# Fitting an antibody Fv to an S4 domain surface

This site on an RNA-binding S4 domain-containing protein from Flavobacteriia poses a problem of mixed chemistry. Exposed leucines and valines lie among asparagines, glutamates and basic residues, so a binder must cover small greasy patches while leaving their polar neighbours with hydrogen-bond partners or water. All structures and binding effects here are computed, and none has been tested experimentally.

The target sequence: MDKKNFKLKEGQPYITLNNLLQVVGIAQTGGHAKIIIQNEEVLVNGLVETRIRNKLVIGDVINTNNIQIEIE

The starting Fv: VH: QVQLVQSGAEVKKPGASVKVSCKAFGYTFKTGDTHWVRQAPGQGLEWVGWIRSRYIKTKYAQKFQGRVTMTRDTSISTAYMELSRLRSDDTAVYYCAREDRDESNKPSFVWGQGTMVTVSS VL: DIQMTQSPSSVSASVGDRVTIACRASQDIFRLLNWYQQRPGKAPQLLIYALSFQASGVPSRFSGSGSGTDFTLTINSLQPEDFATYYCQQMILDPGTFGGGTKLEIK

The predicted pose of the binder on its target:
Amino acid sequence: MDKKNFKLKEGQPYITLNNLLQVVGIAQTGGHAKIIIQNEEVLVNGLVETRIRNKLVIGDVINTNNIQIEIE
Amino acid sequence: QVQLVQSGAEVKKPGASVKVSCKAFGYTFKTGDTHWVRQAPGQGLEWVGWIRSRYIKTKYAQKFQGRVTMTRDTSISTAYMELSRLRSDDTAVYYCAREDRDESNKPSFVWGQGTMVTVSS
Amino acid sequence: DIQMTQSPSSVSASVGDRVTIACRASQDIFRLLNWYQQRPGKAPQLLIYALSFQASGVPSRFSGSGSGTDFTLTINSLQPEDFATYYCQQMILDPGTFGGGTKLEIK
Repeated sequence: MDKKNFKLKEGQPYITLNNLLQVVGIAQTGGHAKIIIQNEEVLVNGLVETRIRNKLVIGDVINTNNIQIEIE
Repeated sequence: QVQLVQSGAEVKKPGASVKVSCKAFGYTFKTGDTHWVRQAPGQGLEWVGWIRSRYIKTKYAQKFQGRVTMTRDTSISTAYMELSRLRSDDTAVYYCAREDRDESNKPSFVWGQGTMVTVSS
Repeated sequence: DIQMTQSPSSVSASVGDRVTIACRASQDIFRLLNWYQQRPGKAPQLLIYALSFQASGVPSRFSGSGSGTDFTLTINSLQPEDFATYYCQQMILDPGTFGGGTKLEIK
């Protein structure tokens, strides 16, 4: 399993799940991210997440495509 | 409001099969995974596997590979677990469980009431 | 396989006590640890997810802590309804494995 960290910008309180997947290169487009999320292939904090725009905050852990991402 | 109702208790002989049902009420069944967990009398929890509602995808614990089959019928909001070649150490309460979220997106699990399966000569 | 070891296997305590229950993973599971409560004759209920977040409807007296391989569930000011068996579960690998449980009994 590949492990990554994603750091929120100063003053940024969250990133949405669909945007995270695009920024880290797991999804090529917003439509690709939507498909991955709606097919239940994404875990947030160990539980399936299907809300495309779910807000991810510091301390959240995301698993998908054999990659683990911690928000910091 | 949200409920999972399982089929009734079963008594089986060694070598038989059992099929337990888990029907969802007040809860969308078209998405999400149904987990199956068992608990032998006086023992801890043991994960059996899960099945995805949206499309057929299953995961089974290694010890059950080849003996367990999970299916679902979304038209009647029901998941099934079938365990074959039963032996006495399969005697347990079998639970189904599904994730739910409150208005603040905090998770919980909705559990069925459990189905006692007794395997005896 | 990831082994989850709980200790103690049982503990006796009185209403109002503070109790801690330990869970150890055989390898790093980060914060992907759940805690469950199972009252006698009932199905388990989720208490804590992702190490320290309270699940829906869980009283503030339940808290989780730890890191990596060593984790603790703390129950402050025990109530009569808290006498139950508690299980940890790792959530990093499918299938998520459970600890052996800790039975909390009234003294």

Numbering runs sequentially along each chain. Binder residues are marked VH or VL, and each mutant is compared with the parent, meaning the best design so far.

## Contacts around target V61, N39 and R51

VL L32Y with VL Y49L is predicted to bind worse than the starting parent. VL L32, in CDR-L1, rests on target V61, while the framework residue VL Y49 lies against target N45. The mutant cannot be placed reliably on the target, and the effects of adding one ring and removing another cannot be separated.

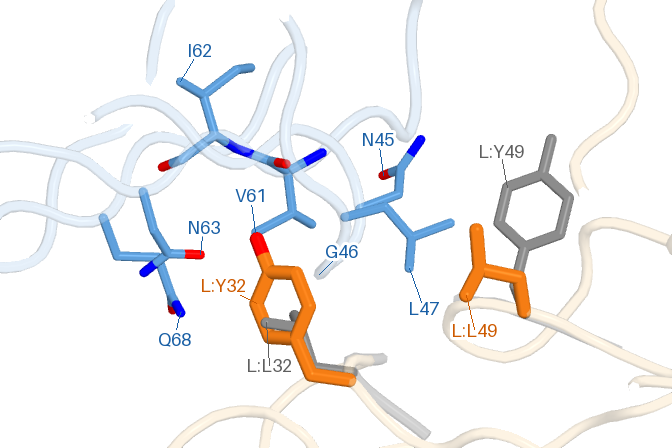
VL L32Y and VL Y49L are laid onto the parent's pose near target N45 and V61, with old side chains gray, new ones orange and target residues blue. In every panel, a dashed line is a polar contact in that particular model; the description keeps to bonds found in a majority of the models.

VH R54Y, in CDR-H2, ranks worse. The arginine hydrogen-bonds to target N39, on a helix. A rigid phenol may be a poor replacement for that flexible donor, although the mutant's binding geometry is uncertain.

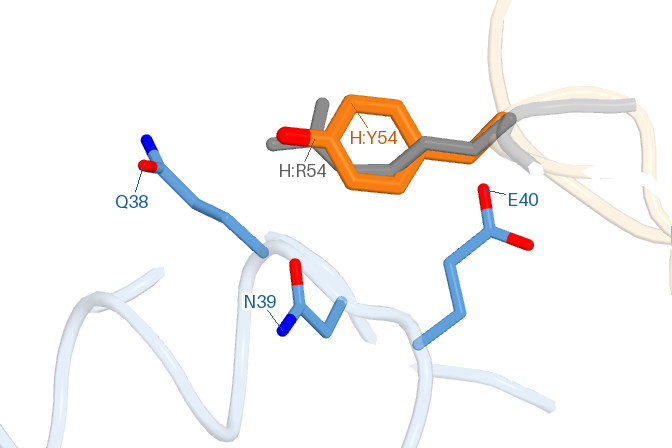
VH R54Y is shown beside target Q38, N39 and E40.

VL R31Y with VL F53W scores below the parent. VL R31 packs against target V61, and VL F53, in CDR-L2, only grazes target N45 and D60. Both replacements add aromatic bulk, but no trustworthy model shows where it goes.

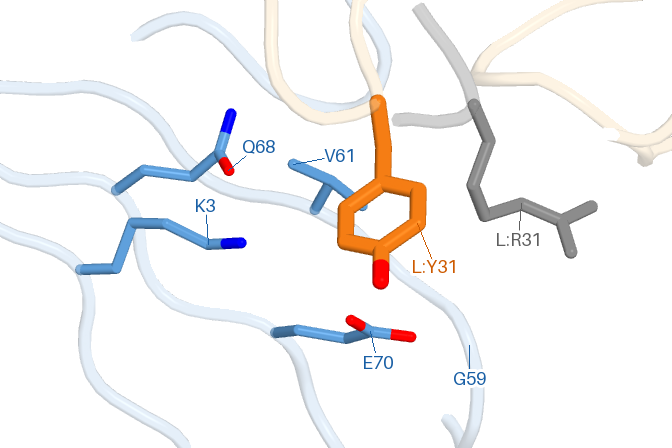
VL R31Y appears with target G59, V61 and E70.

VH N105Q, in CDR-H3, lowers predicted affinity. The asparagine lies against target R51. Glutamine keeps the amide and adds a methylene, so reach may matter here, though the new contacts are unresolved.

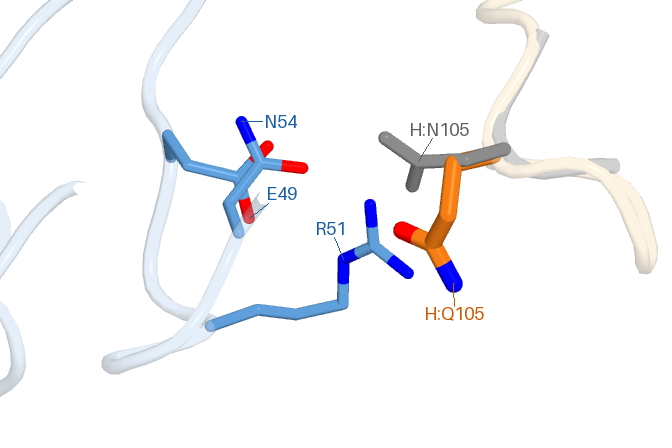
VH N105Q is laid onto the parent's pose near target E49, R51 and N54.

## The VH loops around target E40, and CDR-L3

VH D33M, in CDR-H1, is predicted to bind worse. The aspartate sits close to target E40, so removing its charge might be expected to relieve repulsion. Yet the mutant has no dependable placement, and the contacts leave the result unexplained.

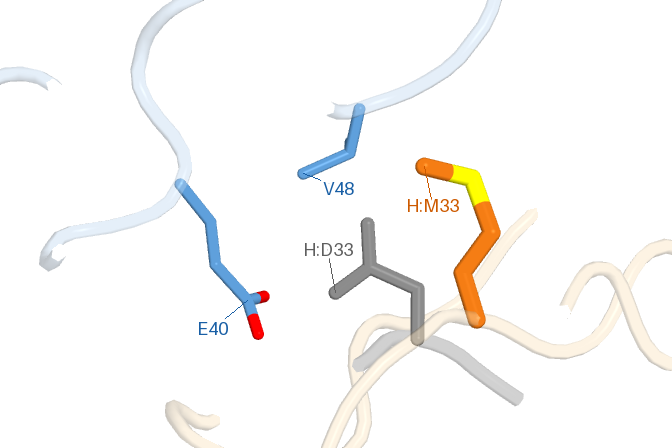
VH D33M is shown with target E40 and V48.

VH S53L, in CDR-H2, ranks better and becomes the parent. Neither side chain makes a consistent contact with the target, but the interface shifts elsewhere. VH R52 gains packing on target V48, VH Y55 gains a hydrogen bond to target N39, and VH R101 meets target R51. Meanwhile VH R52 loses its hydrogen bond to the target E40 backbone, and VH P107 leaves target L47. The leucine probably acts indirectly, perhaps by altering how the loop sits.

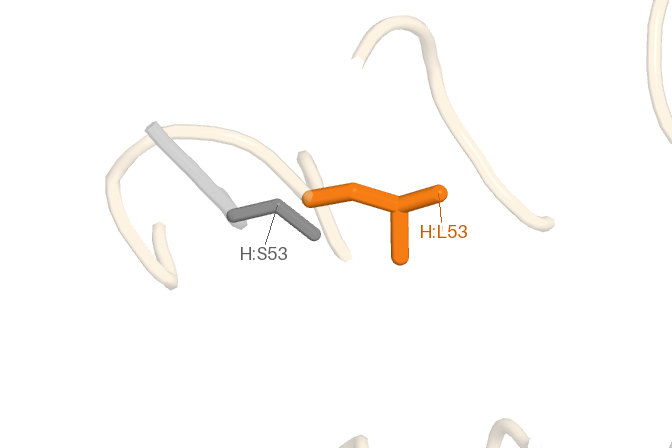
VH S53L is shown with no target residue close enough to draw.

VH Y55S with VL D94G scores far above the parent, and both are carried forward. VH Y55 packs against target N39 and hydrogen-bonds to it, whereas the serine makes a backbone hydrogen bond with target E40. In CDR-L3, the aspartate has no regular partner, and the glycine brushes target L43 and G46. VL P95 gains packing on target L47 and VL F30 on target Q68, while VL Y49 loses its packing on target N45. Smaller side chains may let both loops settle closer, but neither substitution can be credited alone.

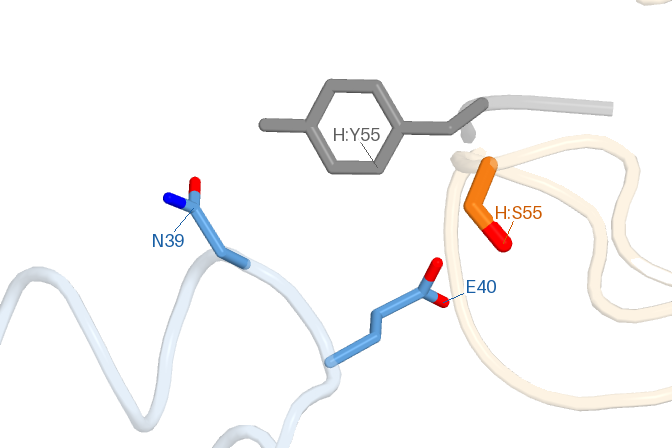
VH Y55S appears beside target N39 and E40.

## The VL face on the target strands, and the CDR-H1 edge

VL F30W with VL P95I ranks worse than this new parent. VL F30 spans target M1, K3 and Q68, and the tryptophan keeps only the latter two. The isoleucine gives up the proline's contact with target L47, along with its restraint on the backbone. Either loss could contribute.

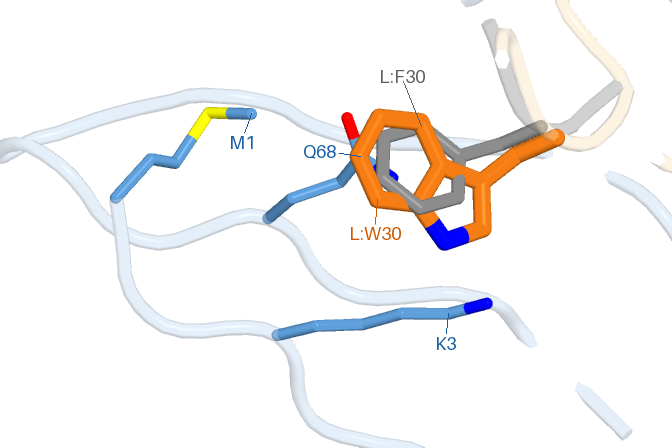
VL F30W is shown with target M1, K3 and Q68.

VL L32I is predicted to bind far worse. Both isomers lie against target N45 and V61, so the contacts alone do not explain it. With size and hydrophobicity nearly unchanged, the likely issue is shape: isoleucine branches next to the backbone and may fit the space differently.

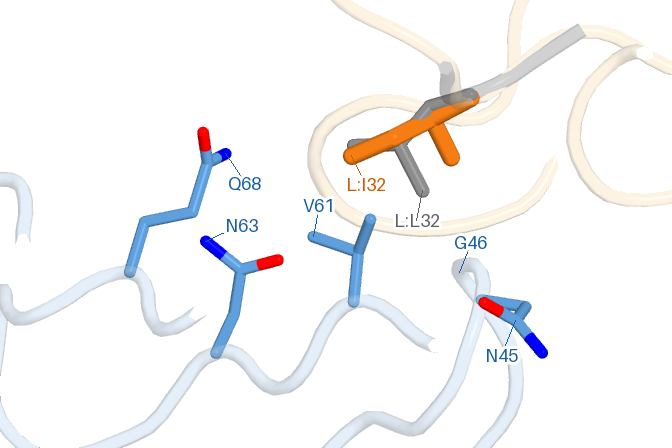
VL L32I appears among target N45, G46, V61 and N63.

VH G32Q, in CDR-H1, ranks about level with the parent and is not kept. The glycine skims target E40 and V48, and the glutamine skims only V48, while VH R101 loses its packing on target R51. There seems to be room for a side chain here, but little for this one to engage.

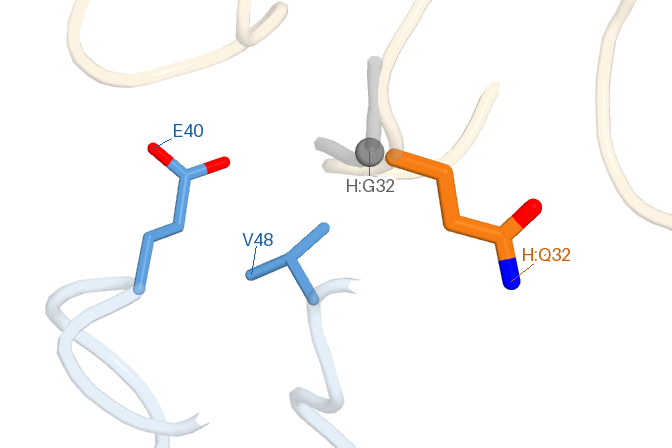
VH G32Q is shown near target E40 and V48.

VL L32Y with VL P95K scores far below the parent. The substitutions replace the leucine on target N45 and V61 and the proline on target L47, and the resulting complex is too uncertain to read. Tyrosine may crowd its site, and a charged lysine may suit the target leucine poorly.

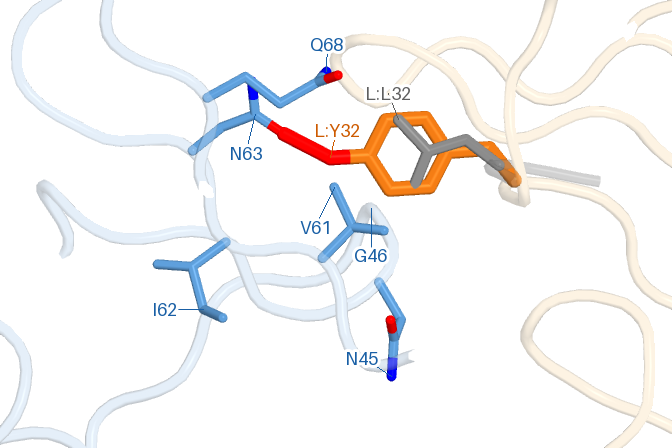
VL L32Y appears with target N45, V61 and N63.

VL Y49V with VL L93W gives a much lower predicted affinity. At VL 49, tyrosine and valine alike make only glancing contact with target N45. VL L93 rests on target N63, whereas the tryptophan lies against target M1 instead. That exchange may be costly, though the framework substitution could also disturb support for the loops.

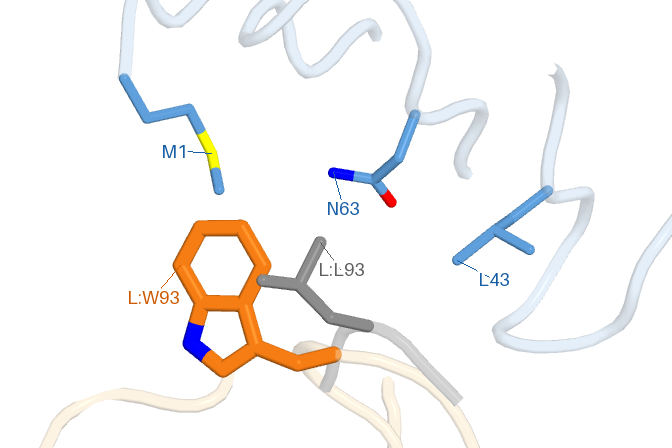
VL L93W is shown with target M1, L43 and N63.

## CDR-H2 at the target helix, and the VL loops opposite

VH R54K leaves predicted affinity essentially unchanged, and the parent keeps its arginine. Lysine preserves the hydrogen bond to the target Q38 backbone and the packing on target E40, and adds a backbone hydrogen bond with E40. A long, flexible cation appears sufficient, without any special need for the guanidinium.

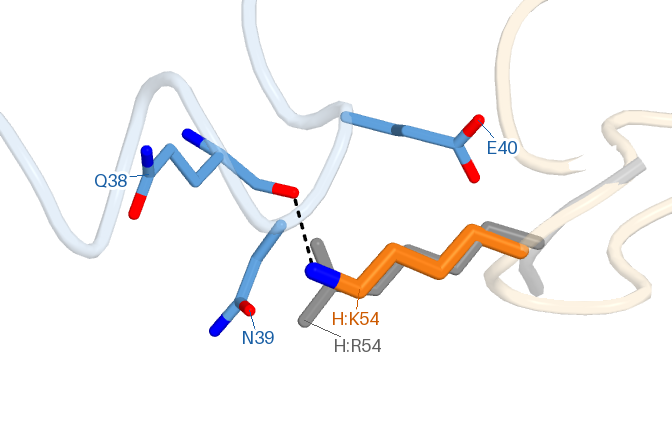
VH R54K appears beside target Q38, N39 and E40.

VH G32V with VH R52Y is predicted to bind worse. The valine grazes target V48 and T50, where glycine grazes E40 and V48. The tyrosine covers target E40 and V48 as the arginine does. Losing a positive charge beside the glutamate may matter, as may losing glycine's backbone freedom.

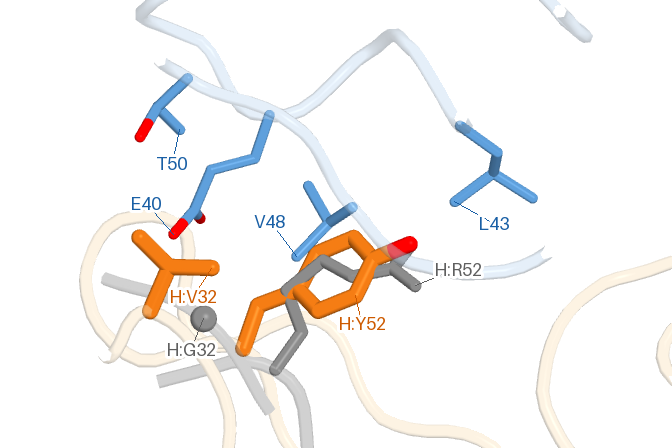
VH R52Y and VH G32V are shown with target E40, L43, V48 and T50.

VL L32W ranks far worse. Replacing the leucine on target N45 and V61 with an indole leaves no reliable binding geometry. Taken with the isoleucine mutant and the two containing tyrosine, this suggests a space that favors leucine's particular size and branching.

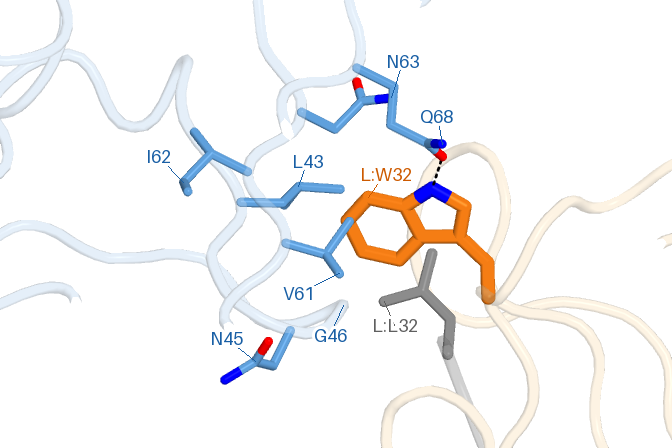
VL L32W appears among target L43, N45, V61 and N63.

VH R54N with VL L93T scores far below the parent. The asparagine makes the same target Q38 and E40 contacts as lysine does, but lacks its charge. The threonine lets go of target N63 and only brushes target L43. Either change could be responsible, and renewed packing of VH P107 on target L47 does not compensate.

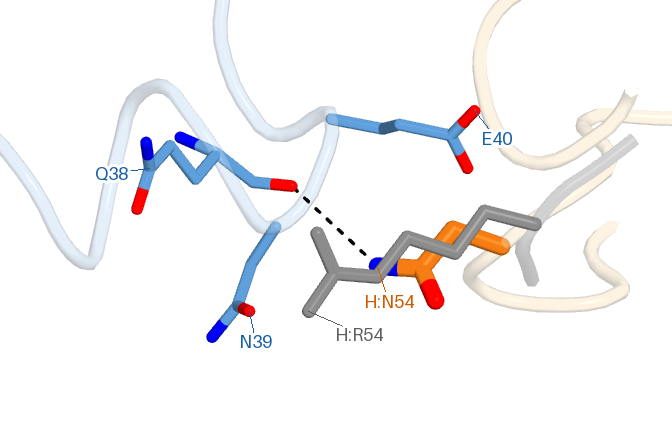
VH R54N is shown beside target Q38, N39 and E40.

VH R52L with VL R31N sharply lowers predicted affinity. The leucine still lies against target E40 and V48. The asparagine keeps VL R31's hydrogen bond to the target G59 backbone, but loses its packing along target G59, V61 and E70. Each substitution also removes a cation near a target glutamate, so both reach and charge may be involved.

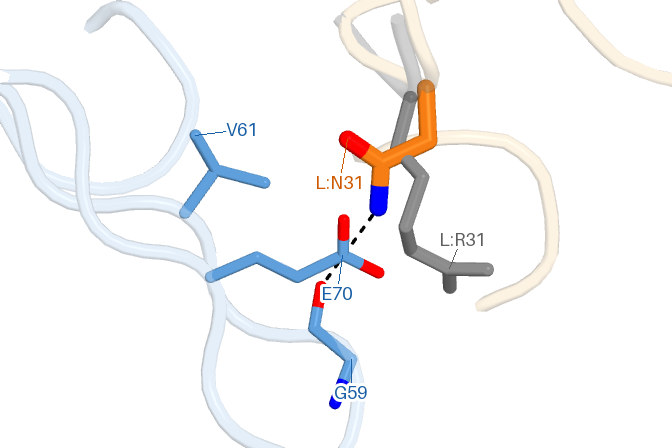
VL R31N appears with target G59, V61 and E70.

## The whole interface

The best design carries VH S53L, VH Y55S and VL D94G. It is predicted to bind far better than the start, and its interface is modelled with confidence.

Its sequence: VH: QVQLVQSGAEVKKPGASVKVSCKAFGYTFKTGDTHWVRQAPGQGLEWVGWIRLRSIKTKYAQKFQGRVTMTRDTSISTAYMELSRLRSDDTAVYYCAREDRDESNKPSFVWGQGTMVTVSS VL: DIQMTQSPSSVSASVGDRVTIACRASQDIFRLLNWYQQRPGKAPQLLIYALSFQASGVPSRFSGSGSGTDFTLTINSLQPEDFATYYCQQMILGPGTFGGGTKLEIK

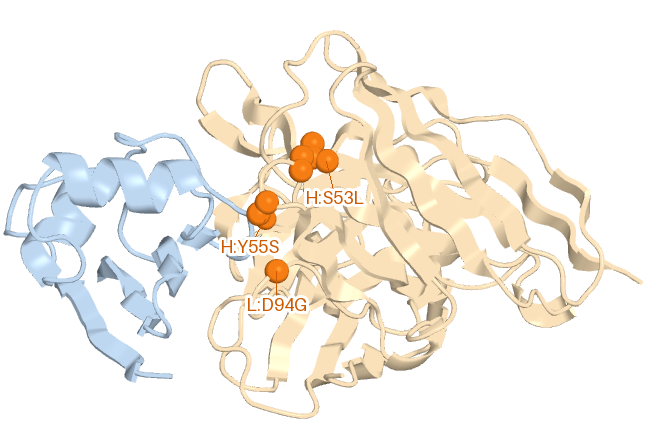
The final complex shows the target in pale blue and the binder in pale orange, with VH S53L, VH Y55S and VL D94G marked as orange spheres.

The predictions favor closely fitted nonpolar cover over the target's greasy patches. Target L47 is met by VH F109, VL M91 and VL P95, with VH E99 also packing against it. The clearest preference is for leucine at VL 32, against target N45 and V61. VL F30, L93 and P95 also look worth keeping, although that evidence comes from paired substitutions.

Around the polar rim, the predictions favor long cations near the target glutamates: arginine or lysine at VH 54 and, less certainly, arginine at VH 52 and VL 31. VH R101 forms a salt bridge with target E49, and the short amide of VH N105 hydrogen-bonds to target R51 and N54. Leucine is favored at VH 53 despite making no steady contact, as is the small pair of VH S55 and VL G94.

What the predictions disfavor is added aromatic bulk at existing contacts, altered branching at VL 32, a longer amide at VH 105, and trading VH D33 for methionine, even though that aspartate starts beside a like charge.